# Minibinder mutations against a Pseudomonadota peroxiredoxin

Target, peroxiredoxin from Pseudomonadota: MYFARGIRAPSFSLRSTDDTRLNLSDLAGKYGTVVVFICNHCPYVVRALEDMKFEAQALQNKGIEVIAICSNDPIKYPDDSFDKMQKFAVQNAFNFPYLHDEDQSVARAYDAQCTPDFFGFNSALELEYRGRLNNRRDGATGLSRELYDAMMQIKETGKGPDQQLPSIGCSIKWAD

Starting minibinder: MEKIFKELIEMYKRESKKKSPKEKYRLKIEILREAENLFKSSGYEKEYDKFVKELFKEIKKVN

Predicted starting complex, target first:
Amino acid sequence: MYFARGIRAPSFSLRSTDDTRLNLSDLAGKYGTVVVFICNHCPYVVRALEDMKFEAQALQNKGIEVIAICSNDPIKYPDDSFDKMQKFAVQNAFNFPYLHDEDQSVARAYDAQCTPDFFGFNSALELEYRGRLNNRRDGATGLSRELYDAMMQIKETGKGPDQQLPSIGCSIKWAD
Amino acid sequence: MEKIFKELIEMYKRESKKKSPKEKYRLKIEILREAENLFKSSGYEKEYDKFVKELFKEIKKVN
Repeated sequence: MYFARGIRAPSFSLRSTDDTRLNLSDLAGKYGTVVVFICNHCPYVVRALEDMKFEAQALQNKGIEVIAICSNDPIKYPDDSFDKMQKFAVQNAFNFPYLHDEDQSVARAYDAQCTPDFFGFNSALELEYRGRLNNRRDGATGLSRELYDAMMQIKETGKGPDQQLPSIGCSIKWAD
Repeated sequence: MEKIFKELIEMYKRESKKKSPKEKYRLKIEILREAENLFKSSGYEKEYDKFVKELFKEIKKVN
């Protein structure tokens, strides 16, 4: 079930790859917040990572924060263990917090479907964007910065765009 | 390696003052990248993991 527009972000308190525990309320941005579900091994995430870091910095410069969450089951997928998450964040120079949803309750509350899966919230933590990062995988001749443009509209108006294209990625790896 | 460990801790002490949790996160990632570069060419993955755990113990004492 998809998270509806206007619904308030489910809260969380998760272990961060800097070995602290971080809450949504501590990390939320003054003008908006992006939550993205990723993992360490998904080709869609790996291919998009430099774009995600670029956009995260651009958003942060505008008072919008970015939070990444891994919810994949590390027993079935050892490459998604917390230790591997920390190495992934270090090796790729993450410029946004990367948190471990160990019991998968956050992925369930957000109705996350894939990695990457982007959720954009206004300053009141109400969902106004659910979609993809950009159009790079379409093979288009011009880059459309769909997440960034949506978040700029949300910052200015509190409301997301009418058209939002879904993110494509690997399925979330649920525990049994 | 003890000298470099202390230097990284002192760098964190200096740079982390008055930073938000998000800024502290980024700073810690930068420190861990420096540590990884020291062990990367030597093939000491086990030593890297131990070093990281000890580094985080000391960083927690600062905050």

All structures and binding effects described here were computed rather than measured.

## p.Glu36Asp and p.Tyr48Ile

The binder mutations p.Glu36Asp and p.Tyr48Ile were predicted to be damaging relative to the reference (the best design so far, initially the starting sequence). Glu36 in helix 2 had grazed target Val90 and Gln91, and Tyr48 in helix 3 had grazed Val90. The variant could not be placed reliably on the target, which such marginal contacts did not explain.

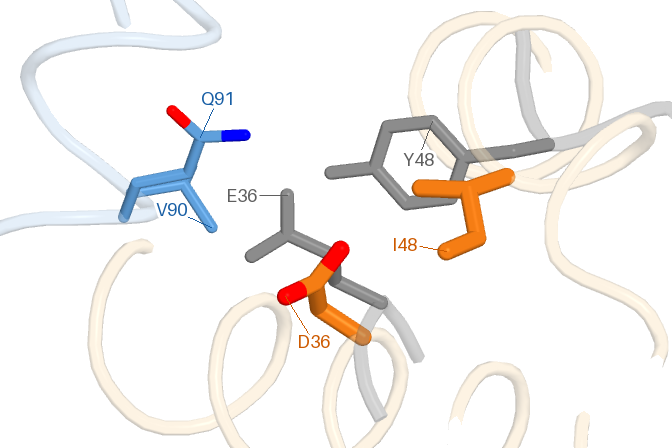
Binder mutations p.Glu36Asp and p.Tyr48Ile near target Val90 and Gln91, with old side chains gray, new ones orange and target residues blue. In every panel, a dashed line is a polar contact in that particular model; the text goes by what most predictions agree on, which may be fewer bonds.

## p.Lys22Arg

The p.Lys22Arg variant was superior by the score and became the reference. Lys22, in helix 2, had rested against target Leu27 and Glu65, forming a salt bridge with the latter. Arginine kept the bridge and exchanged the Leu27 contact for target Gln60 and Pro97. Its broad guanidinium group probably covered this patch better while preserving the charge pair.

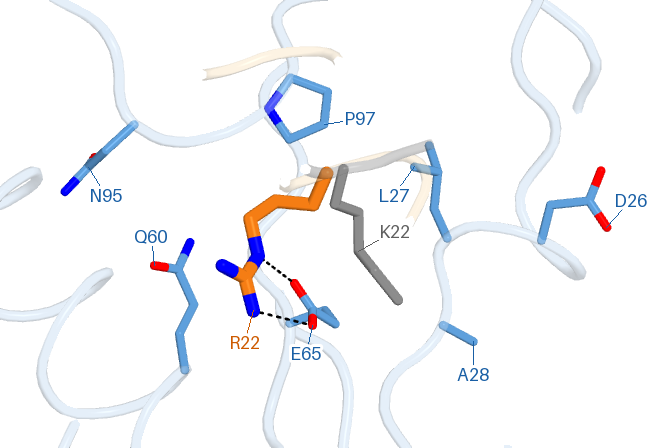
Binder mutation p.Lys22Arg with target Leu27, Gln60, Glu65 and Pro97.

## p.Tyr25Gln and p.Arg33Val

Combining p.Tyr25Gln and p.Arg33Val in helix 2 was predicted to be severely damaging. Tyr25 had hydrogen-bonded to target Thr17 and lain against Thr17, Asp18, Phe96 and Pro97, while Arg33 had bonded to the backbone of target Val90 and Gln91. No dependable binding mode emerged. Glutamine lacks the ring and valine the side-chain hydrogen-bond donors, so either change could have been responsible.

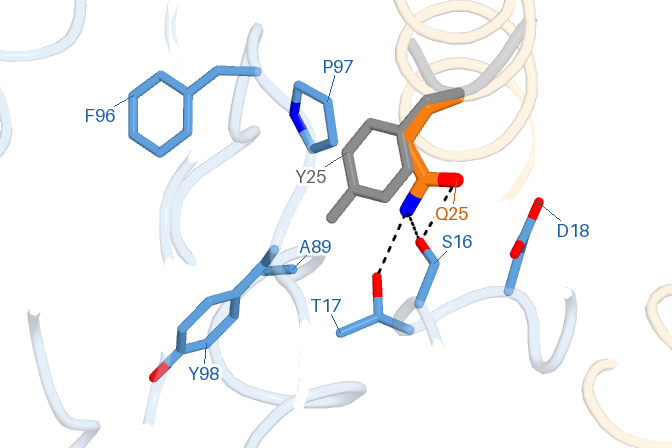
Binder mutation p.Tyr25Gln with target Thr17, Asp18, Phe96 and Pro97.

## p.Tyr25His and p.Tyr48Trp

The variant carrying p.Tyr25His and p.Tyr48Trp was far inferior by the score, and its placement was uncertain. Histidine offered a shorter ring for the target surface around Thr17 and Phe96, and tryptophan added bulk where Tyr48 had only brushed target Val90. The two effects could not be separated.

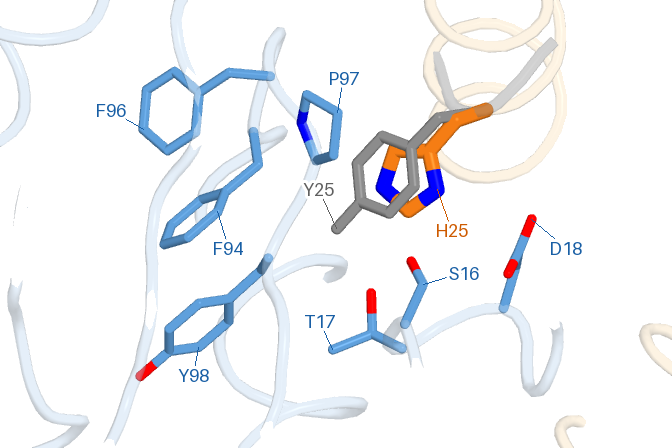
Binder mutation p.Tyr25His with target Thr17, Asp18, Phe96 and Pro97.

## p.Lys60Pro

Introducing p.Lys60Pro into helix 3 was predicted to be damaging. Lys60 had formed a salt bridge with target Asp19, whereas proline made no lasting contact. Binder Asp49 also lost its bridge to target Lys87, although binder Lys28 gained a hydrogen bond to the target Asp18 backbone. Both the lost charge and proline's tendency to disrupt helices plausibly contributed.

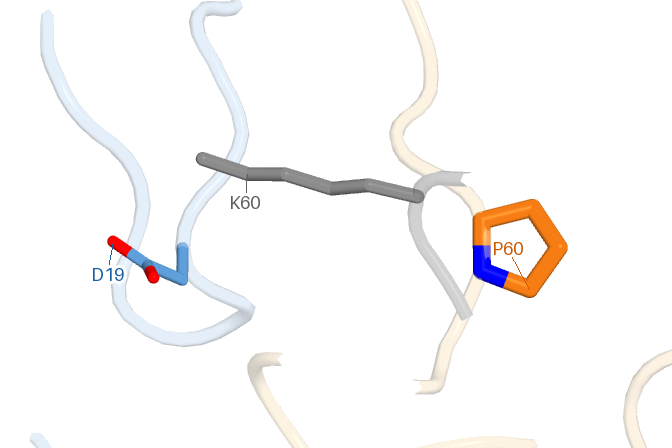
Binder mutation p.Lys60Pro beside target Asp19.

## p.Tyr25Lys

On its own, p.Tyr25Lys was predicted to be highly damaging, leaving no trustworthy model of the complex. A flexible, charged chain apparently could not replace a ring that packed against target Phe96 and Pro97, even with acidic Asp18 nearby. This variant isolated the importance of binder Tyr25.

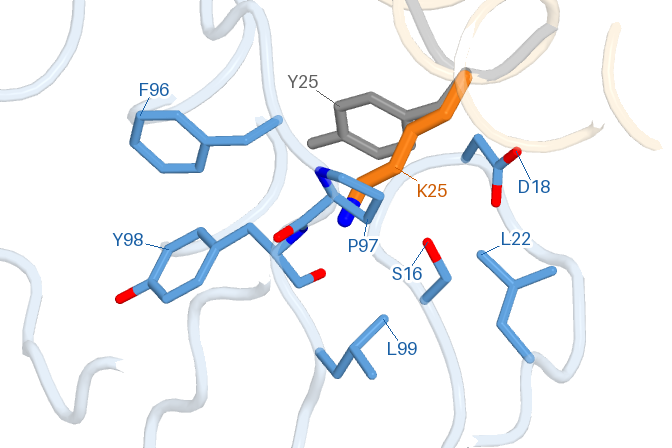
Binder mutation p.Tyr25Lys, overlaid on the earlier design's pose, with target Asp18, Phe96 and Pro97.

## p.Glu30Lys and p.Glu36Met

Together, p.Glu30Lys and p.Glu36Met were predicted to be advantageous, and both were carried forward. Position 30 in helix 2 made no persistent target contact with either residue. Met36 settled against target Val90 and Gln91, which glutamate had only skimmed. A flexible nonpolar chain suits an exposed valine and offered a plausible explanation, though the charge reversal at position 30 may also have helped.

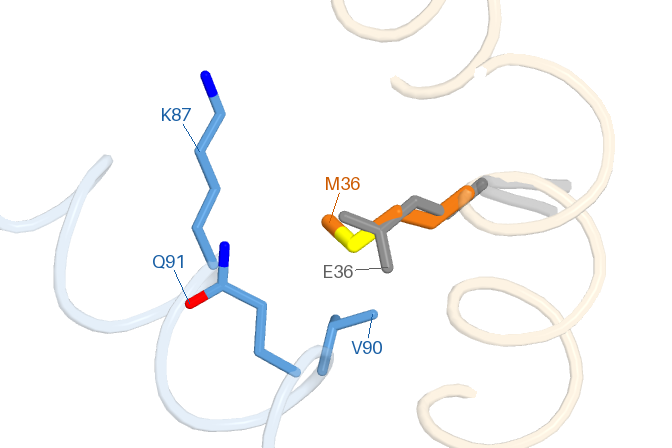
Binder mutation p.Glu36Met with target Lys87, Val90 and Gln91.

## p.Ile29Leu

The p.Ile29Leu variant was markedly inferior by the score. Ile29, in helix 2, had fitted against target Ala89, Val90 and Ala93. Leucine retained only Ala89 and reached Phe94 instead, and binder Arg33 lost its hydrogen bonds to the target Val90 and Gln91 backbone. Because the two residues are isomers, this nonpolar patch appeared to select for shape as well as hydrophobicity.

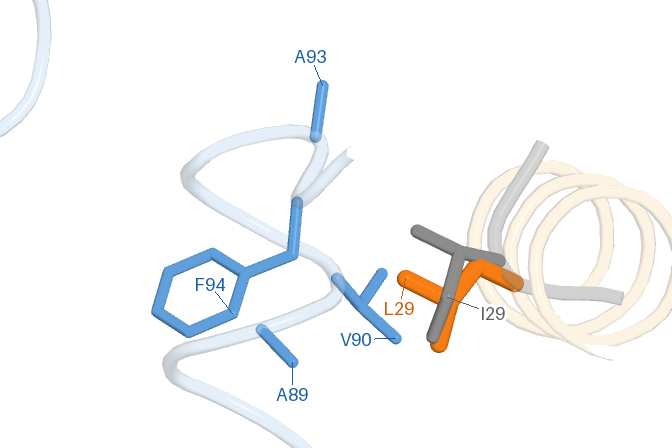
Binder mutation p.Ile29Leu with target Ala89, Val90, Ala93 and Phe94.

## p.Arg22Gly and p.Tyr25Thr

Pairing p.Arg22Gly with p.Tyr25Thr was predicted to be strongly damaging. Glycine gave up the salt bridge to target Glu65. Thr25 hydrogen-bonded to target Asp18 and touched Leu22 and Pro97, but lost tyrosine's contacts with Thr17, Phe96 and the Tyr98 backbone. The binder shifted, its Arg26 moving from target Gln57 and Asn95 to Leu27 and Glu65. Shrinking two large side chains probably removed the anchors that set its position.

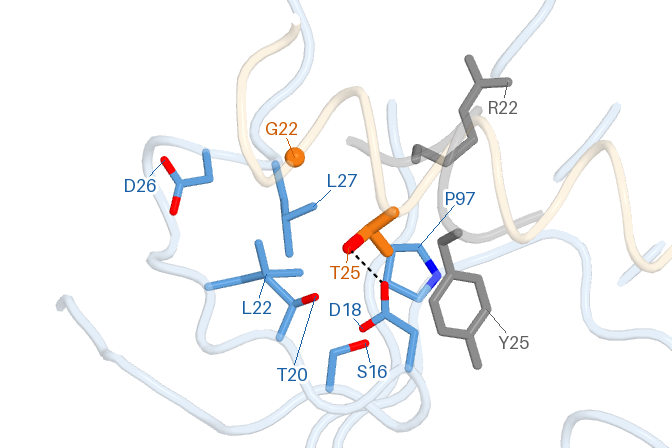
Binder mutations p.Arg22Gly and p.Tyr25Thr with target Asp18, Leu22, Asp26, Leu27 and Pro97.

## p.Tyr25Ser and p.Arg26Leu

With p.Tyr25Ser and p.Arg26Leu, the design was far inferior by the score. Ser25 hydrogen-bonded to target Ser16 and Asp18 but did not reach Phe96 or Pro97. Leu26 covered those two residues and Asn95, giving up arginine's hydrogen bond to target Gln57. Binder Arg22 and Ile29 lost contact with target Gln60 and Ala93, respectively. Packing supplied from the neighboring position did not appear to replace the tyrosine.

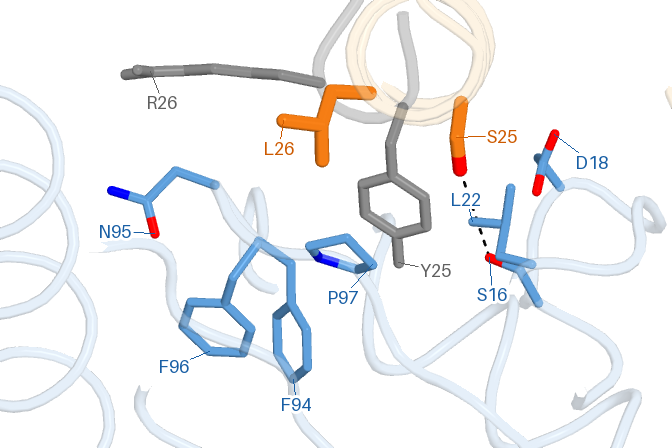
Binder mutations p.Tyr25Ser and p.Arg26Leu with target Ser16, Asp18, Asn95, Phe96 and Pro97.

## p.Tyr25Val and p.Ile29Met

The combination of p.Tyr25Val and p.Ile29Met was predicted to be severely damaging, and no reliable complex was obtained. Valine lacked tyrosine's reach and hydroxyl, and methionine lacked the branched shape that had fitted target Ala89, Val90 and Ala93. Either loss might have sufficed.

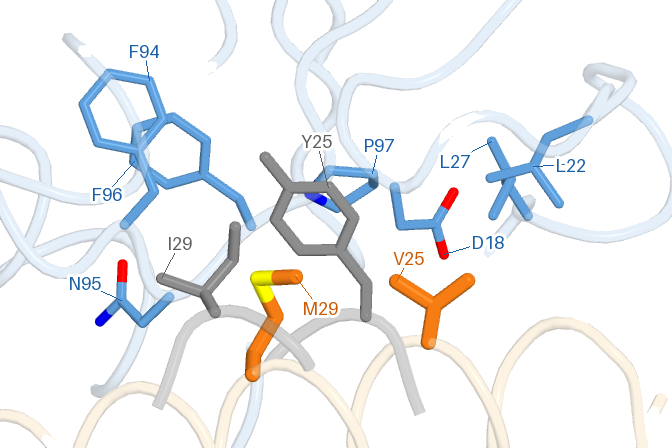
Binder mutations p.Tyr25Val and p.Ile29Met with target Asp18, Phe94, Phe96 and Pro97.

## p.Arg33Lys and p.Lys60Arg

The exchanges p.Arg33Lys and p.Lys60Arg gave a variant superior by the score, which became the reference. Lys33 kept the hydrogen bond to the target Gln91 backbone, lost the one to Val90, and lay against Val90 instead of Ala93. Arg60 preserved the salt bridge to target Asp19, and binder Lys28 gained a bond to the target Asp18 backbone. Both sites stayed positive, but the contacts did not clearly account for the gain or assign it to one mutation.

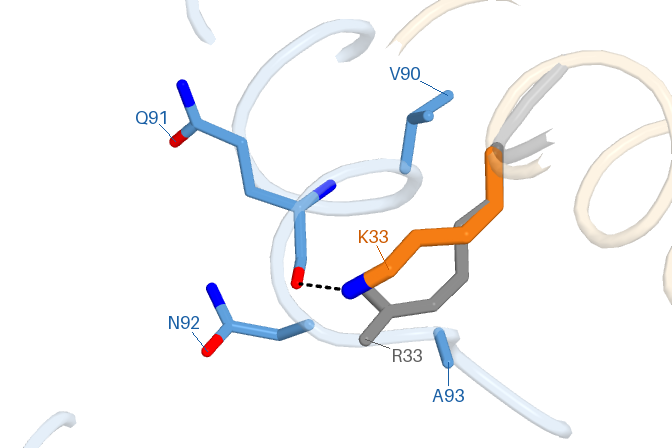
Binder mutation p.Arg33Lys with target Val90, Gln91 and Ala93.

## p.Leu32Phe and p.Lys33Glu

Making p.Leu32Phe and p.Lys33Glu in helix 2 was predicted to be highly damaging. Phe32 contacted target Val90, as leucine had. Glu33 lost the bond to the target Gln91 backbone and only grazed Val90 and Ala93, while binder Lys28 lost its bond to the target Asp18 backbone. A carboxylate cannot donate a hydrogen bond to a backbone carbonyl, which may explain part of the decline.

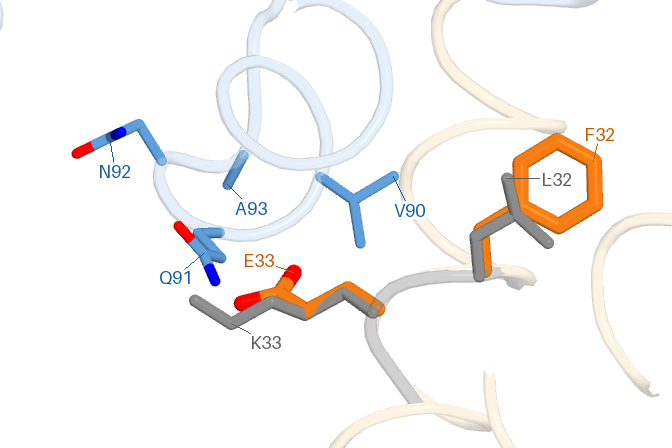
Binder mutations p.Leu32Phe and p.Lys33Glu with target Val90, Gln91 and Ala93.

## p.Pro21Ala and p.Tyr25His

The variant with p.Pro21Ala and p.Tyr25His was inferior by the score. Position 21 in helix 2 remained at the fringe of target Leu22, Asp26 and Leu27. His25 hydrogen-bonded to target Ser16 and Thr17 and touched Asp18 and Pro97, but missed Phe96 and the Tyr98 backbone. Binder Arg22 also packed less against target Glu65. The smaller ring seemed a partial substitute for tyrosine, although its effect was not isolated.

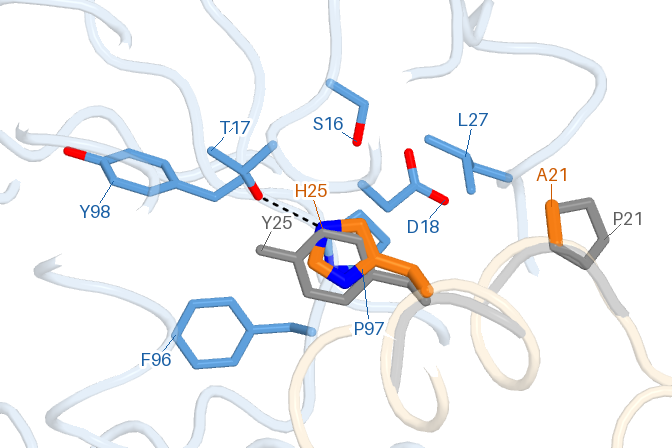
Binder mutations p.Pro21Ala and p.Tyr25His with target Ser16, Thr17, Asp18, Leu27 and Pro97.

## p.Arg26Ala

Truncation by p.Arg26Ala was predicted to be tolerated, with no clear change, so the reference kept arginine. Alanine lost the hydrogen bond to target Gln57 and made only glancing contact with Phe94 and Asn95. Arginine's contacts here therefore seemed to add little.

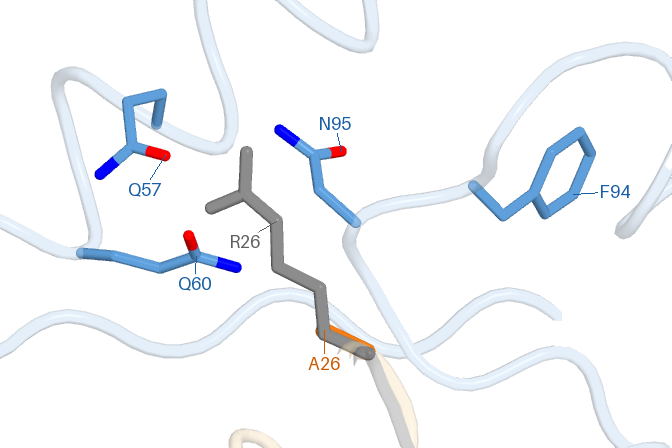
Binder mutation p.Arg26Ala with target Gln57, Phe94 and Asn95.

## p.Arg26Glu and p.Leu32Phe

Jointly, p.Arg26Glu and p.Leu32Phe were predicted to be damaging. Glu26 still lay against target Asn95 but made no bond to Gln57, and Phe32 stayed on target Val90. Binder Lys28 again lost its bond to the target Asp18 backbone. Since alanine had dispensed with the Gln57 bond harmlessly, the new negative charge or the bulkier ring was the likelier cause.

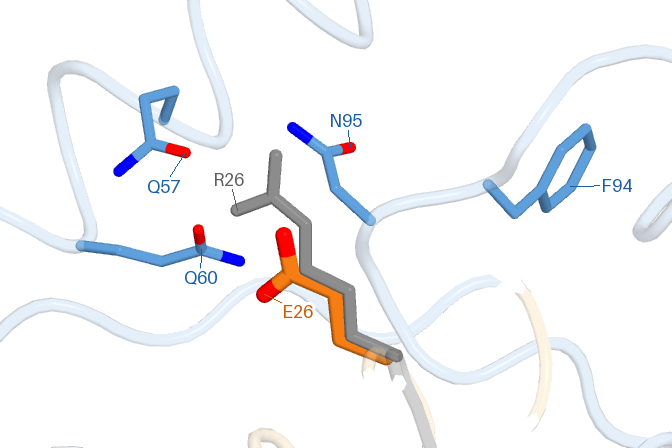
Binder mutation p.Arg26Glu with target Gln57, Gln60 and Asn95.

## p.Arg22Lys and p.Ile29Leu

The variant bearing p.Arg22Lys and p.Ile29Leu was greatly inferior by the score and had no well-defined position on the target. It withdrew the arginine that had spanned target Gln60, Glu65 and Pro97 and altered the side chain facing Ala89, Val90 and Ala93. The result agreed with the single mutations, which had favored both Arg22 and Ile29.

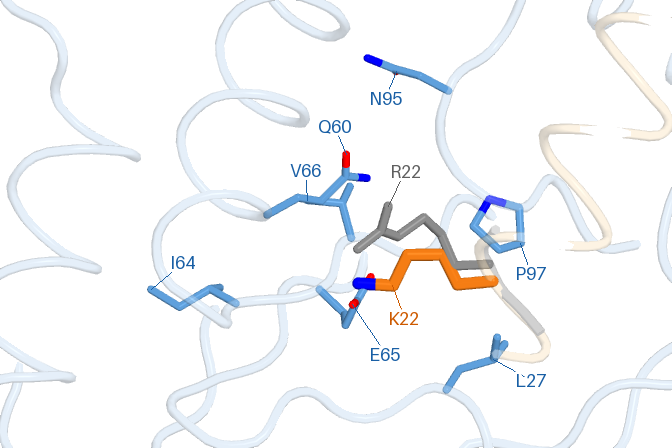
Binder mutation p.Arg22Lys, overlaid on the earlier design's pose, with target Leu27, Gln60, Glu65 and Pro97.

## p.Tyr44Leu, p.Val52Met and p.Phe56Leu

In helix 3, p.Tyr44Leu, p.Val52Met and p.Phe56Leu were together predicted to be advantageous and were retained. Position 44 had no sustained target contact before or after. Met52 packed against target Gln86, which the shorter valine had scarcely reached, and Leu56 kept phenylalanine's contacts with target Asp18 and Asp19. Binder Lys53 gained a salt bridge to target Asp83 and Arg60 a bond to the target Asp19 backbone, while Lys28 lost its bond to the Asp18 backbone. Helix 3 may have seated better, but no single mutation could be credited.

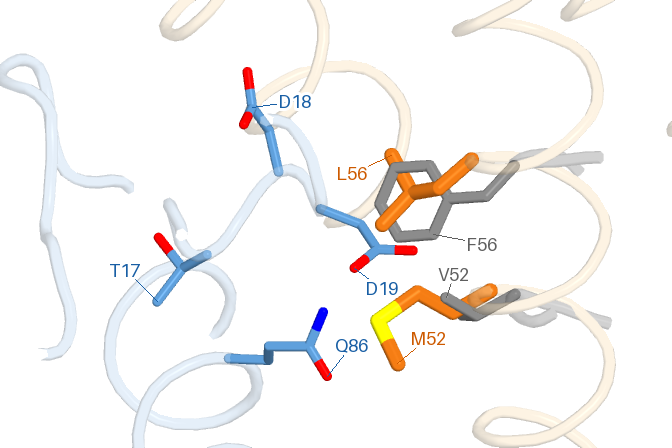
Binder mutations p.Val52Met and p.Phe56Leu with target Asp18, Asp19 and Gln86.

## The best design

The best design was far superior to the start by the score and had a confidently predicted interface. It carried p.Lys22Arg, p.Glu30Lys, p.Arg33Lys, p.Glu36Met, p.Tyr44Leu, p.Val52Met, p.Phe56Leu and p.Lys60Arg.

Final sequence: MEKIFKELIEMYKRESKKKSPREKYRLKIKILKEAMNLFKSSGLEKEYDKFMKELLKEIRKVN

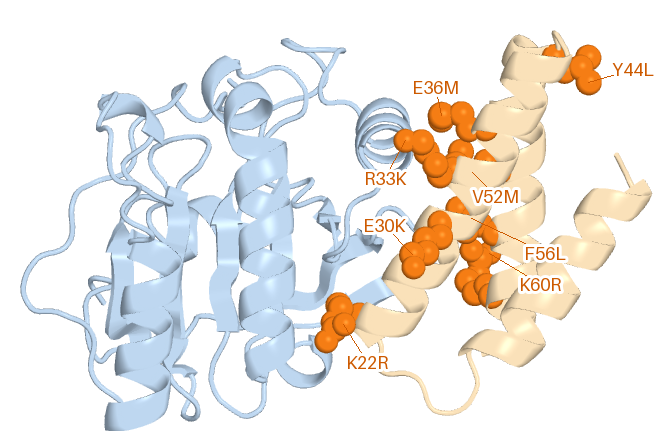
The final complex, with the target pale blue, the binder pale orange and side chains that differ from the start as orange spheres.

## What the predictions favored

In binder helix 2, the predictions favored Tyr25, which packed against target Phe96 and Pro97 and hydrogen-bonded to Thr17 and the Tyr98 backbone, and Ile29, which fitted target Ala89, Val90 and Ala93. Arginine was preferred at position 22, facing target Glu65. Around target Val90 and Gln91, the better designs placed nonpolar Leu32 and Met36 beside a positive hydrogen-bond donor at position 33. Position 26 accepted alanine.

The favored design also complemented the target's charges, pairing binder Lys28 with Asp18, Arg60 with Asp19, Lys53 with Asp83 and Asp49 with Lys87. Binder Met52 and Leu56 added packing against target Gln86 and the Asp18–Asp19 loop.

The predictions argued most clearly against replacing Tyr25 or Ile29, and against proline at position 60. Glycine at 22, glutamate at 26 or 33, valine at 33, phenylalanine at 32, aspartate at 36 and replacements of Tyr48 appeared only in inferior combinations, so their individual costs remained uncertain.